Study Questions on an Antibody Fv and a MADF Domain-Containing Protein

The target is a MADF domain-containing protein from Polyphaga, possibly one domain of it: MSRTEKEFITEFIELYKSFPCLWKVKSKEYSDRNVKSQAYDILVEKMQIVDESANRETVVRKINSMRTTYRKELKKVLASERSGAGADDIGICSTLMVL

The binder is an antibody Fv, a heavy and a light variable domain, and its starting design is: VH: EVQLQQSGPELVQPGASVKISCKTSGYTFTDYNMHWVKQSHGKSLEWIGGIDSDNGETSYKQSFKDKATLTVDKSSSTAYMELNSLTSEDSAVYYCATSPFRYWGQGTLVTVSA VL: DILLTQSPAILSVSPGERVSFSCRASQSILVALHWFQQRINGSPRLLIEYAKFRLSGIPSRFSGSGSGTDFTLTINSVESEDIADYYCQQRFSEPPTFGSGTKLEIK

Structure prediction before any mutation:
Amino acid sequence: MSRTEKEFITEFIELYKSFPCLWKVKSKEYSDRNVKSQAYDILVEKMQIVDESANRETVVRKINSMRTTYRKELKKVLASERSGAGADDIGICSTLMVL
Amino acid sequence: EVQLQQSGPELVQPGASVKISCKTSGYTFTDYNMHWVKQSHGKSLEWIGGIDSDNGETSYKQSFKDKATLTVDKSSSTAYMELNSLTSEDSAVYYCATSPFRYWGQGTLVTVSA
Amino acid sequence: DILLTQSPAILSVSPGERVSFSCRASQSILVALHWFQQRINGSPRLLIEYAKFRLSGIPSRFSGSGSGTDFTLTINSVESEDIADYYCQQRFSEPPTFGSGTKLEIK
Repeated sequence: MSRTEKEFITEFIELYKSFPCLWKVKSKEYSDRNVKSQAYDILVEKMQIVDESANRETVVRKINSMRTTYRKELKKVLASERSGAGADDIGICSTLMVL
Repeated sequence: EVQLQQSGPELVQPGASVKISCKTSGYTFTDYNMHWVKQSHGKSLEWIGGIDSDNGETSYKQSFKDKATLTVDKSSSTAYMELNSLTSEDSAVYYCATSPFRYWGQGTLVTVSA
Repeated sequence: DILLTQSPAILSVSPGERVSFSCRASQSILVALHWFQQRINGSPRLLIEYAKFRLSGIPSRFSGSGSGTDFTLTINSVESEDIADYYCQQRFSEPPTFGSGTKLEIK
């Protein structure tokens, strides 16, 4: 993953984190369809910077892909006493904690 | 290097029309939509409308629907804005900008003489 | 249309001072607020998108914050090259709109 791709992904995740309605199940906003729709529209616009054809499905697939990767890396860390996961992957994982 | 080069200044009489060009280079023209923005002297920026650079679909601010016409020419990587029935209220600098407003042209001064 | 109110109209500061620009939206726009700089005789230049993300090449002395309706652009140590007009913009709802601007002057 190039440095520019890592910078974009970090910004995208930070933007996603600013919308608790999309991930914080116990939050008041989680059940508000209008707020969720507005948040997705912002994420779509952000994604379109690197993928001009991006739509809501593109964003949802990207979020789900990142969740799957995070859960895999977390499972490896918890199943092992070792440190030494890749530094870049650890940085991305800490950003993904909200997922 | 992304560049948006606009056509030169226009001095026109009331009732005339003007067509401003915005020639692009340094990126694939159809990758990003084009916006047009008006800035009257000493005033803020006002969005006129936008155009899909690939399929030509347009969106206009309501106040500009009967004033401005946006077009694109993919073969020359150029966007155009035509302003019709000019009045002194149309005297301004007009900018083209790529979506989402990351790259801007140098501006085109339109002066409608009294 | 979403109205963006910028205050004050003019900021006059000395070099090296910290300065803050205010932008208030007439309704919540979440974090969909963007900041532009326009120097005299220049085109607008995007500084910060989505309230806080500084574009590549923008000096680190620029930062942004806020969400909902209240947003702030900050320059932590003003330099003479920062003399310009500063505009906020929303793209949360069509039509995109800009604030009226704040002029930064150096004493």

Residues are numbered sequentially along each chain. The structures and the verdicts on binding below all come from computation; nothing here was measured in a laboratory.

The site on the target is mostly helical. Its helices supply Glu11, Glu14, Leu15, Ser18, Gln38, Ala39, Ile42, Glu45, Lys46, Gln48, Ile49 and Val50, while Arg3, Phe19 and Glu52 lie in loops. Greasy side chains therefore sit among many charged ones, mostly acidic. In the starting model, light Leu30, Val31, Ala32 and Phe92 lie against the greasy part around target Phe19 and Ile42. Light Phe53 covers target Glu11, Glu14 and Leu15. Light Tyr50 reaches target Leu15, Ile42, Glu45 and Lys46, light Glu49 pairs with target Lys46, and light Arg91 pairs with target Glu45. The heavy chain works near target Ile49, through Tyr32, Pro100 and Arg102. Two like-charge pairs stand out: heavy Asp31 near target Glu52, and heavy Arg102 near target Lys46. The starting design is the first current lead, and each variant is compared with the lead of its moment.

After heavy S99K together with light A32N, does binding to the target go down?
Prediction: Yes, it goes down, by a large margin, and the lead stays as it was. In the lead, heavy Ser99 in CDR-H3 has no lasting contact with the target, while light Ala32 in CDR-L1 rests on target Ile42. With both replacements the model no longer places the binder reliably, so no new contacts can be read. A larger, polar Asn beside greasy Ile42 may be a poor fit, but this pair cannot say which replacement matters.

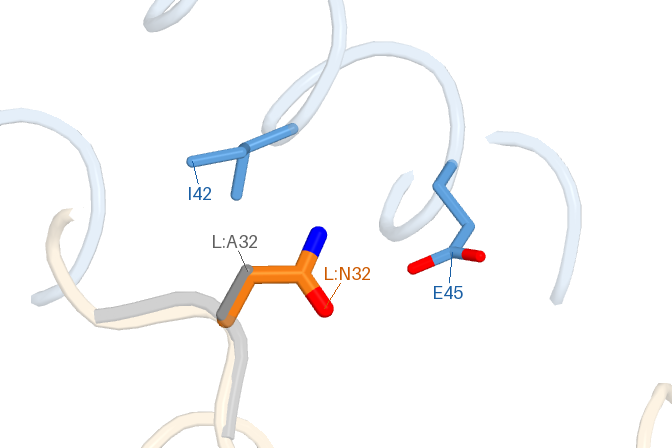
Light A32N, with the variant laid onto the earlier design's pose, beside target Ile42 and Glu45; the old side chain is gray, the new one orange and the target blue. The close-ups each come from a single predicted structure, whose polar contacts are dashed; a bond that most other predictions lack is treated as absent in the text.

Is binding to the target preserved, improved or reduced following heavy S99K together with heavy R102H?
Prediction: Improved, and this variant becomes the current lead. Both positions are in CDR-H3. Lys99 now touches target Ile49, which Ser99 did not. His102 keeps the contact with Ile49 that Arg102 had, and the like-charge approach to target Lys46 is gone. Heavy Tyr32 also gains contact with target Glu52. Easing the repulsion near Lys46 is a plausible reason, since His usually carries less positive charge than Arg, but the two replacements are not separated.

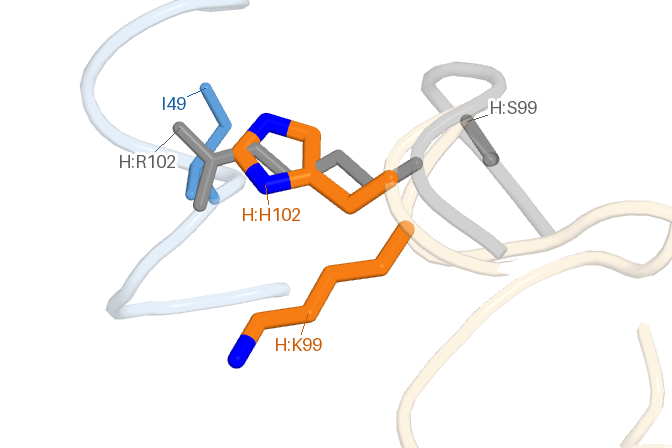
Heavy S99K and R102H beside target Ile49.

Can light V31D together with light E49D be regarded as beneficial for engagement of the target?
Prediction: No, the pair is detrimental, and the lead stands. Val31 in CDR-L1 touches target Phe19; Asp31 still does, and adds contact with target Leu15 and a hydrogen bond to target Ser18. Framework Glu49 pairs with target Lys46; the shorter Asp49 keeps that salt bridge and adds one with target Arg3, while staying near the like charge of target Glu11. On paper the contacts grow, so they do not explain the weaker prediction.

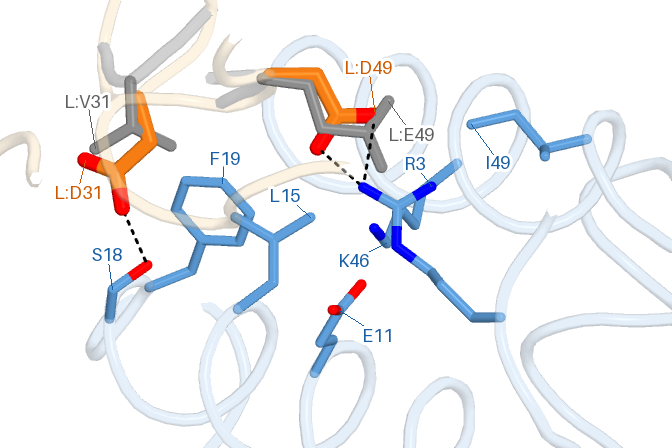
Light V31D and E49D beside target Arg3, Glu11, Leu15, Ser18, Phe19, Lys46 and Ile49.

What would you expect if heavy K99L and light V31I were applied together to the current lead?
Prediction: Expect much weaker binding; the lead is unchanged. Before the change, heavy Lys99 lies on target Ile49 and light Val31 on target Phe19. Afterwards the model finds no dependable placement, so neither Leu99 nor Ile31 can be assigned a contact. Both new side chains are greasy and face greasy neighbors, so simple chemistry does not account for the drop, and the pair leaves open which replacement is responsible.

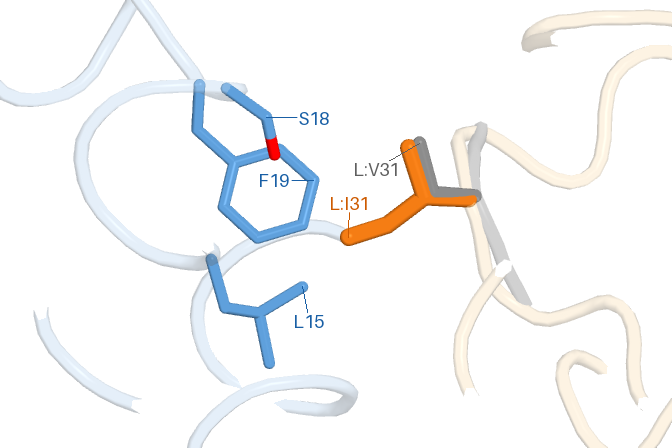
Light V31I, with the variant laid onto the earlier design's pose, beside target Leu15, Ser18 and Phe19.

Does heavy Y32F together with light Y50W make the current lead a better binder?
Prediction: No, a much worse one, so the lead is kept. Heavy Tyr32 in CDR-H1 uses its side chain to hydrogen-bond the backbone of target Ile49, and also touches Ile49 and Glu52. Light Tyr50 in CDR-L2 touches target Leu15, Ile42 and Lys46, with hydrogen bonds to Glu45 and to the backbone of Lys46. The variant has no trustworthy pose. One possible reason is the loss of the Tyr hydroxyls, which neither Phe nor Trp carries; the cost of each replacement remains unknown.

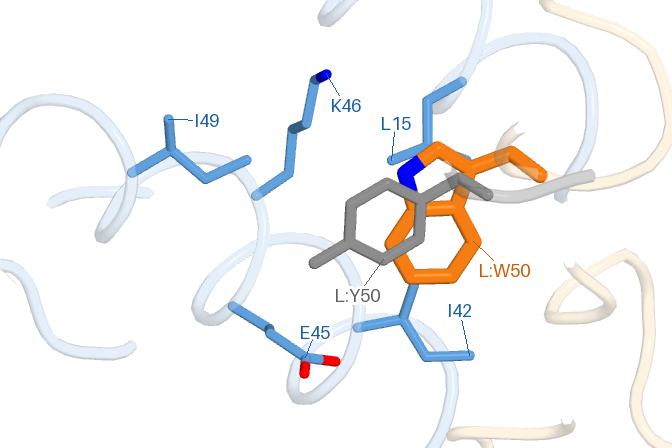
Light Y50W beside target Leu15, Ile42, Glu45, Lys46 and Ile49.

Which direction does the affinity for the target move with light A32N alone?
Prediction: Downward, and far; the lead holds. Light Ala32 is a small side chain resting on target Ile42. With Asn there, the binder's position can no longer be modelled with confidence. Here the replacement stands by itself, so the predicted loss belongs to it. The likely reason is that a bigger, polar side chain suits the place beside Ile42 badly.

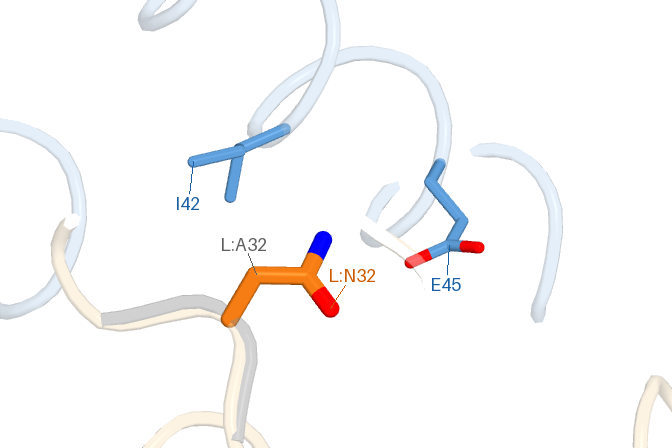
Light A32N on its own, with the variant laid onto the earlier design's pose, beside target Ile42 and Glu45.

With light A32R, does binding to the target go down?
Prediction: Yes, it goes down, again by a large margin, and the lead remains. The same small Ala, with its contact to target Ile42, gives way to a long, positively charged side chain, and the predicted placement becomes unreliable. Asn and Arg differ in charge but are both larger and more polar than Ala, so size and polarity together remain the likely problem.

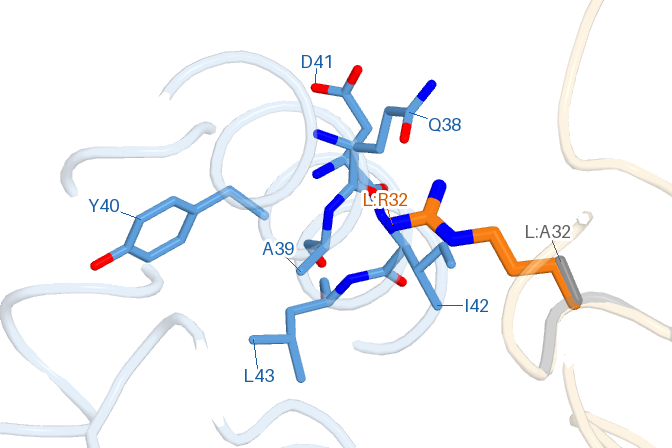
Light A32R, with the variant laid onto the earlier design's pose, beside target Gln38, Ala39, Tyr40, Asp41, Ile42 and Leu43.

Is binding to the target preserved, improved or reduced following heavy Y32D?
Prediction: Reduced, and the lead is not replaced. Tyr32 gives up its side-chain hydrogen bond to the backbone of target Ile49 and its contacts with Ile49 and Glu52. Asp32 instead sits near Glu52, acid beside acid. Heavy Lys99 loses its contact with Ile49 as well. Repulsion from Glu52, added to the loss of the aromatic ring, probably explains the result.

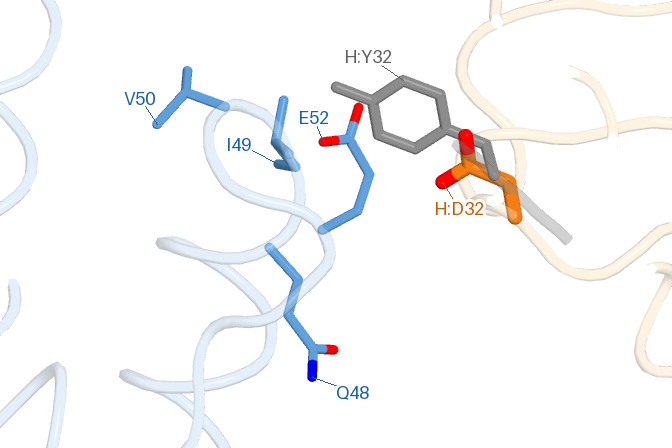
Heavy Y32D beside target Gln48, Ile49, Val50 and Glu52.

Can heavy P100G be regarded as beneficial for engagement of the target?
Prediction: No, it is detrimental, and the lead stays. Pro100 in CDR-H3 makes only a slight contact with target Ile49. Gly100 has no lasting contact at all, and neighboring heavy Lys99 loses its own hold on Ile49. Gly has no side chain to offer a greasy neighbor, which is a reasonable explanation for the loss.

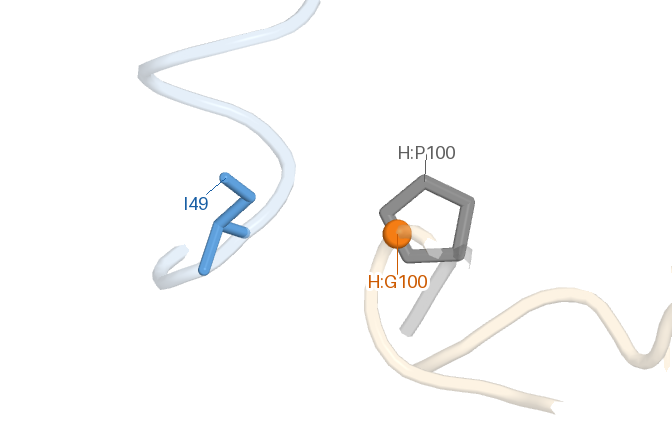
Heavy P100G beside target Ile49.

What would you expect if heavy P100F were applied to the current lead?
Prediction: Expect stronger binding; this variant becomes the new current lead. Where Pro100 only grazed target Ile49, Phe100 covers target Glu45, Gln48 and Ile49. Heavy Tyr32 gains a hydrogen bond to the backbone of Gln48, and light Tyr50 gains contact with Glu45. In exchange, heavy Lys99 loses Ile49, and light Arg91 loses its packing against Glu45 but keeps the salt bridge. The broad aromatic ring probably fills space that Pro left open.

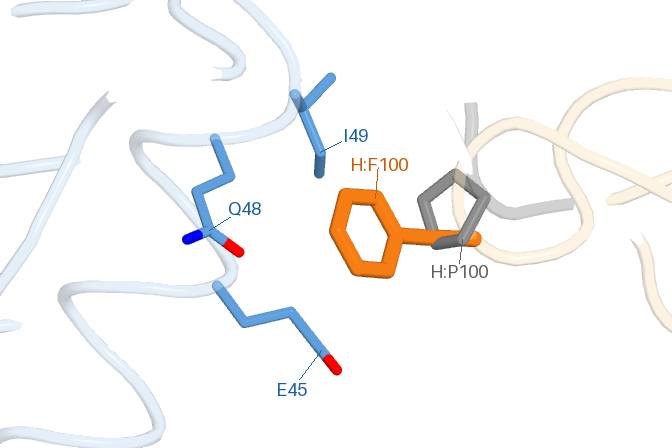
Heavy P100F beside target Glu45, Gln48 and Ile49.

Does light R91G make the current lead a better binder?
Prediction: No, a worse one, and the lead stands. Arg91 in CDR-L3 forms a salt bridge with target Glu45; Gly91 only just reaches that residue. Light Tyr50 also loses its hydrogen bond to the backbone of target Lys46, although heavy Lys99 regains contact with Ile49. The loss of a positive charge facing Glu45 is the likely cause.

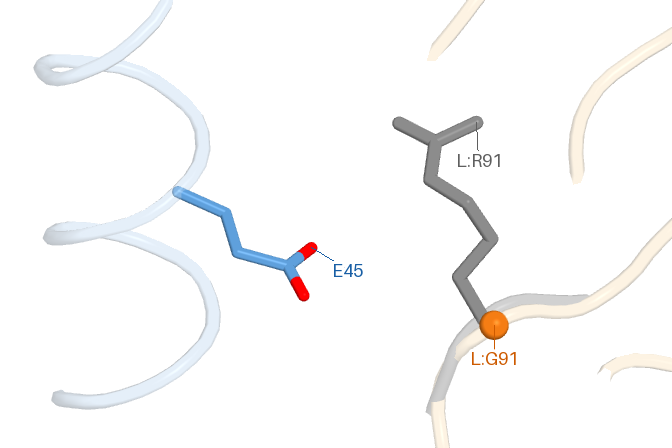
Light R91G beside target Glu45.

Which direction does the affinity for the target move with light L30G together with light F92A?
Prediction: Downward, by a large margin, leaving the lead in place. Leu30 in CDR-L1 covers target Phe19, Gln38, Ala39 and Ile42, and Phe92 in CDR-L3 covers Gln38 and Ile42. With both trimmed, the model cannot settle on a pose. Removing so much greasy surface is a probable reason, though the shares of the two positions are not separated.

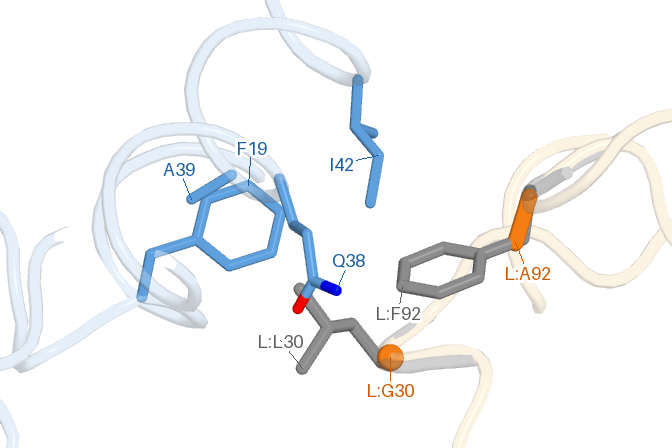
Light L30G and F92A, with the variant laid onto the earlier design's pose, beside target Phe19, Gln38, Ala39 and Ile42.

After heavy F100Y, does binding to the target go down?
Prediction: No, it stays about level, and the lead is retained. Tyr100 still covers target Glu45 and Gln48 and adds a hydrogen bond to Gln48, but its contact with Ile49 is no longer seen, and light Tyr50 loses its packing against Glu45. Gains and losses seem to balance, perhaps because both side chains offer an aromatic ring.

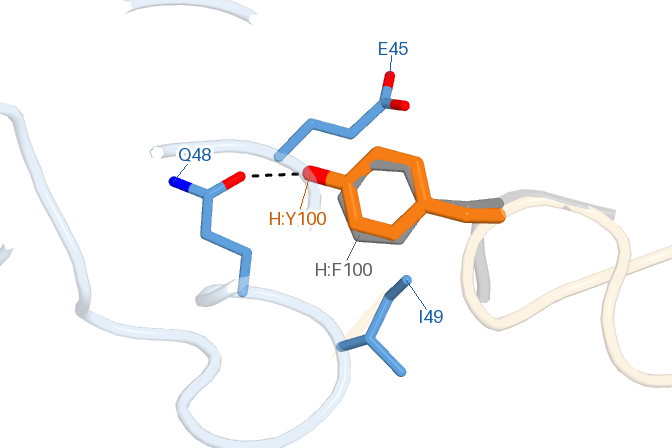
Heavy F100Y beside target Glu45, Gln48 and Ile49.

Is binding to the target preserved, improved or reduced following light L30K together with light E49K?
Prediction: Reduced, and greatly; the lead is unchanged. The binder shifts to a different pose. Lys30 touches target Gln48 instead of the greasy group of Phe19, Ala39 and Ile42 with Gln38. Lys49 loses the salt bridge with target Lys46 and only brushes Leu15. Reversing the charge that paired with Lys46 is a plausible cause, but the loss of greasy Leu30 could equally contribute.

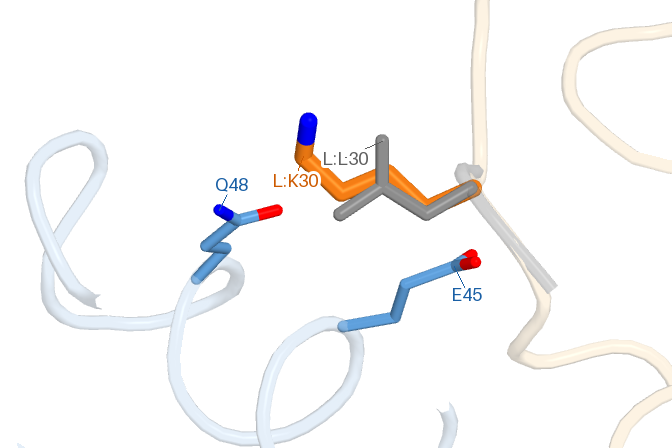
Light L30K, with the old binder laid onto the new pose, beside target Glu45 and Gln48.

Can light R91I be regarded as beneficial for engagement of the target?
Prediction: No, it is strongly detrimental, and the lead holds. Ile91 has only a marginal contact with target Glu45, where Arg91 had a salt bridge. Heavy Phe100 and light Tyr50 both lose their packing against Glu45, and Tyr50 loses its hydrogen bond to the backbone of Lys46. As with Gly91, no positive charge is left to answer Glu45, which probably matters most.

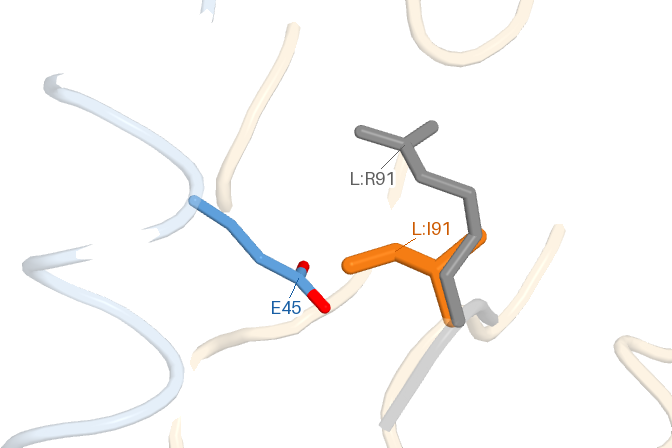
Light R91I beside target Glu45.

What would you expect if heavy D31L and light R91T were applied together to the current lead?
Prediction: Expect far weaker binding; the lead stays. Heavy Leu31 still touches target Glu52 and removes the like charge that Asp31 held there. Light Thr91 gives up the salt bridge with target Glu45 for a faint contact. Heavy Tyr32 loses its hydrogen bond to the backbone of Ile49, and light Tyr50 loses both its packing against Glu45 and its hydrogen bond to the backbone of Lys46. The missing Arg charge is a likely factor; what D31L does alone is unknown.

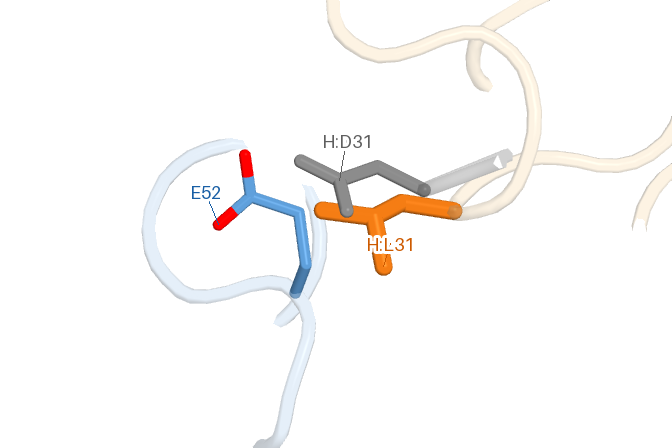
Heavy D31L beside target Glu52.

Does light Y50R together with light F53L make the current lead a better binder?
Prediction: No, a much worse one. Tyr50 touches target Leu15, Ile42, Glu45 and Lys46, with hydrogen bonds to Glu45 and to the backbone of Lys46; Phe53 covers Glu11, Glu14 and Leu15. The variant has no pose the model trusts. Arg50 would bring a positive charge near Lys46, a possible reason, but the share of each replacement is unresolved.

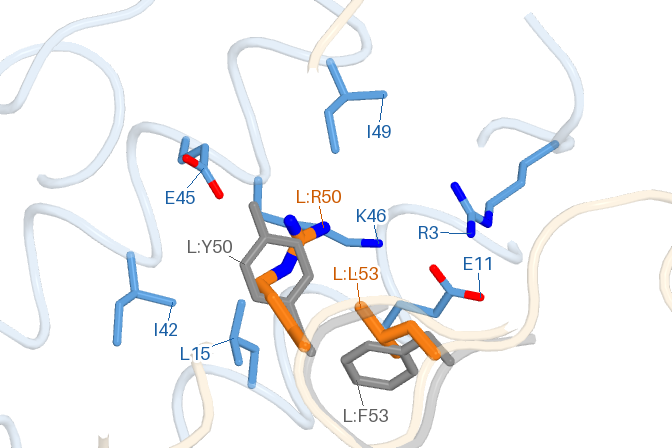
Light Y50R and F53L, with the variant laid onto the earlier design's pose, beside target Arg3, Glu11, Leu15, Ile42, Glu45, Lys46 and Ile49.

The best design overall is the lead carrying heavy S99K, R102H and P100F, predicted to bind far better than the start: VH: EVQLQQSGPELVQPGASVKISCKTSGYTFTDYNMHWVKQSHGKSLEWIGGIDSDNGETSYKQSFKDKATLTVDKSSSTAYMELNSLTSEDSAVYYCATKFFHYWGQGTLVTVSA VL: DILLTQSPAILSVSPGERVSFSCRASQSILVALHWFQQRINGSPRLLIEYAKFRLSGIPSRFSGSGSGTDFTLTINSVESEDIADYYCQQRFSEPPTFGSGTKLEIK

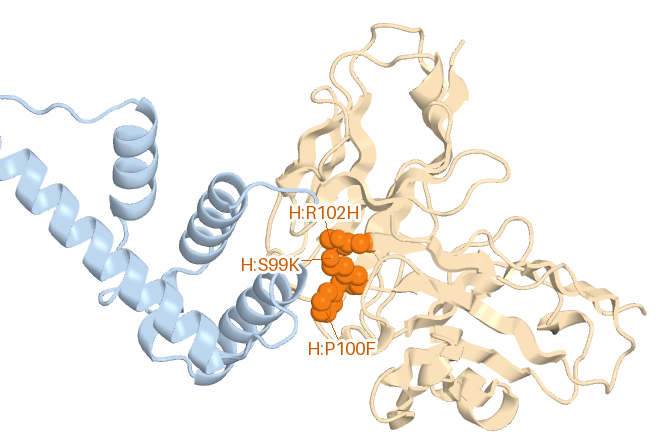
The whole final complex, with the target pale blue, the binder pale orange, and the side chains that differ from the start shown as orange spheres.

What does this target want from a binder? The predictions favor an aromatic side chain at heavy 100, over target Glu45 and Gln48: Phe beats Pro, Tyr does about as well as Phe, and Gly is worse than Pro. They favor a small Ala at light 32, beside Ile42, and speak against Asn and Arg there. They favor Arg at light 91, facing Glu45; Gly and Ile each weaken the prediction, and Thr does so in a pair. At heavy 32, Tyr is favored over an acid near Glu52.

Other lessons are less certain because replacements came together. Greasy light Leu30 and Phe92, aromatic light Tyr50 and Phe53, and acidic light Glu49 opposite Lys46 all look worth keeping, but none was tested alone. Light Val31 also does best unchanged, without a clear reason. The gain from heavy Lys99 and His102 is shared, and Lys99 has no listed contact in the final model, so its own value is open. In general, the predictions favor greasy or aromatic cover over Phe19, Ile42 and Ile49, opposite charges at Glu45 and Lys46, and no new acid beside Glu52.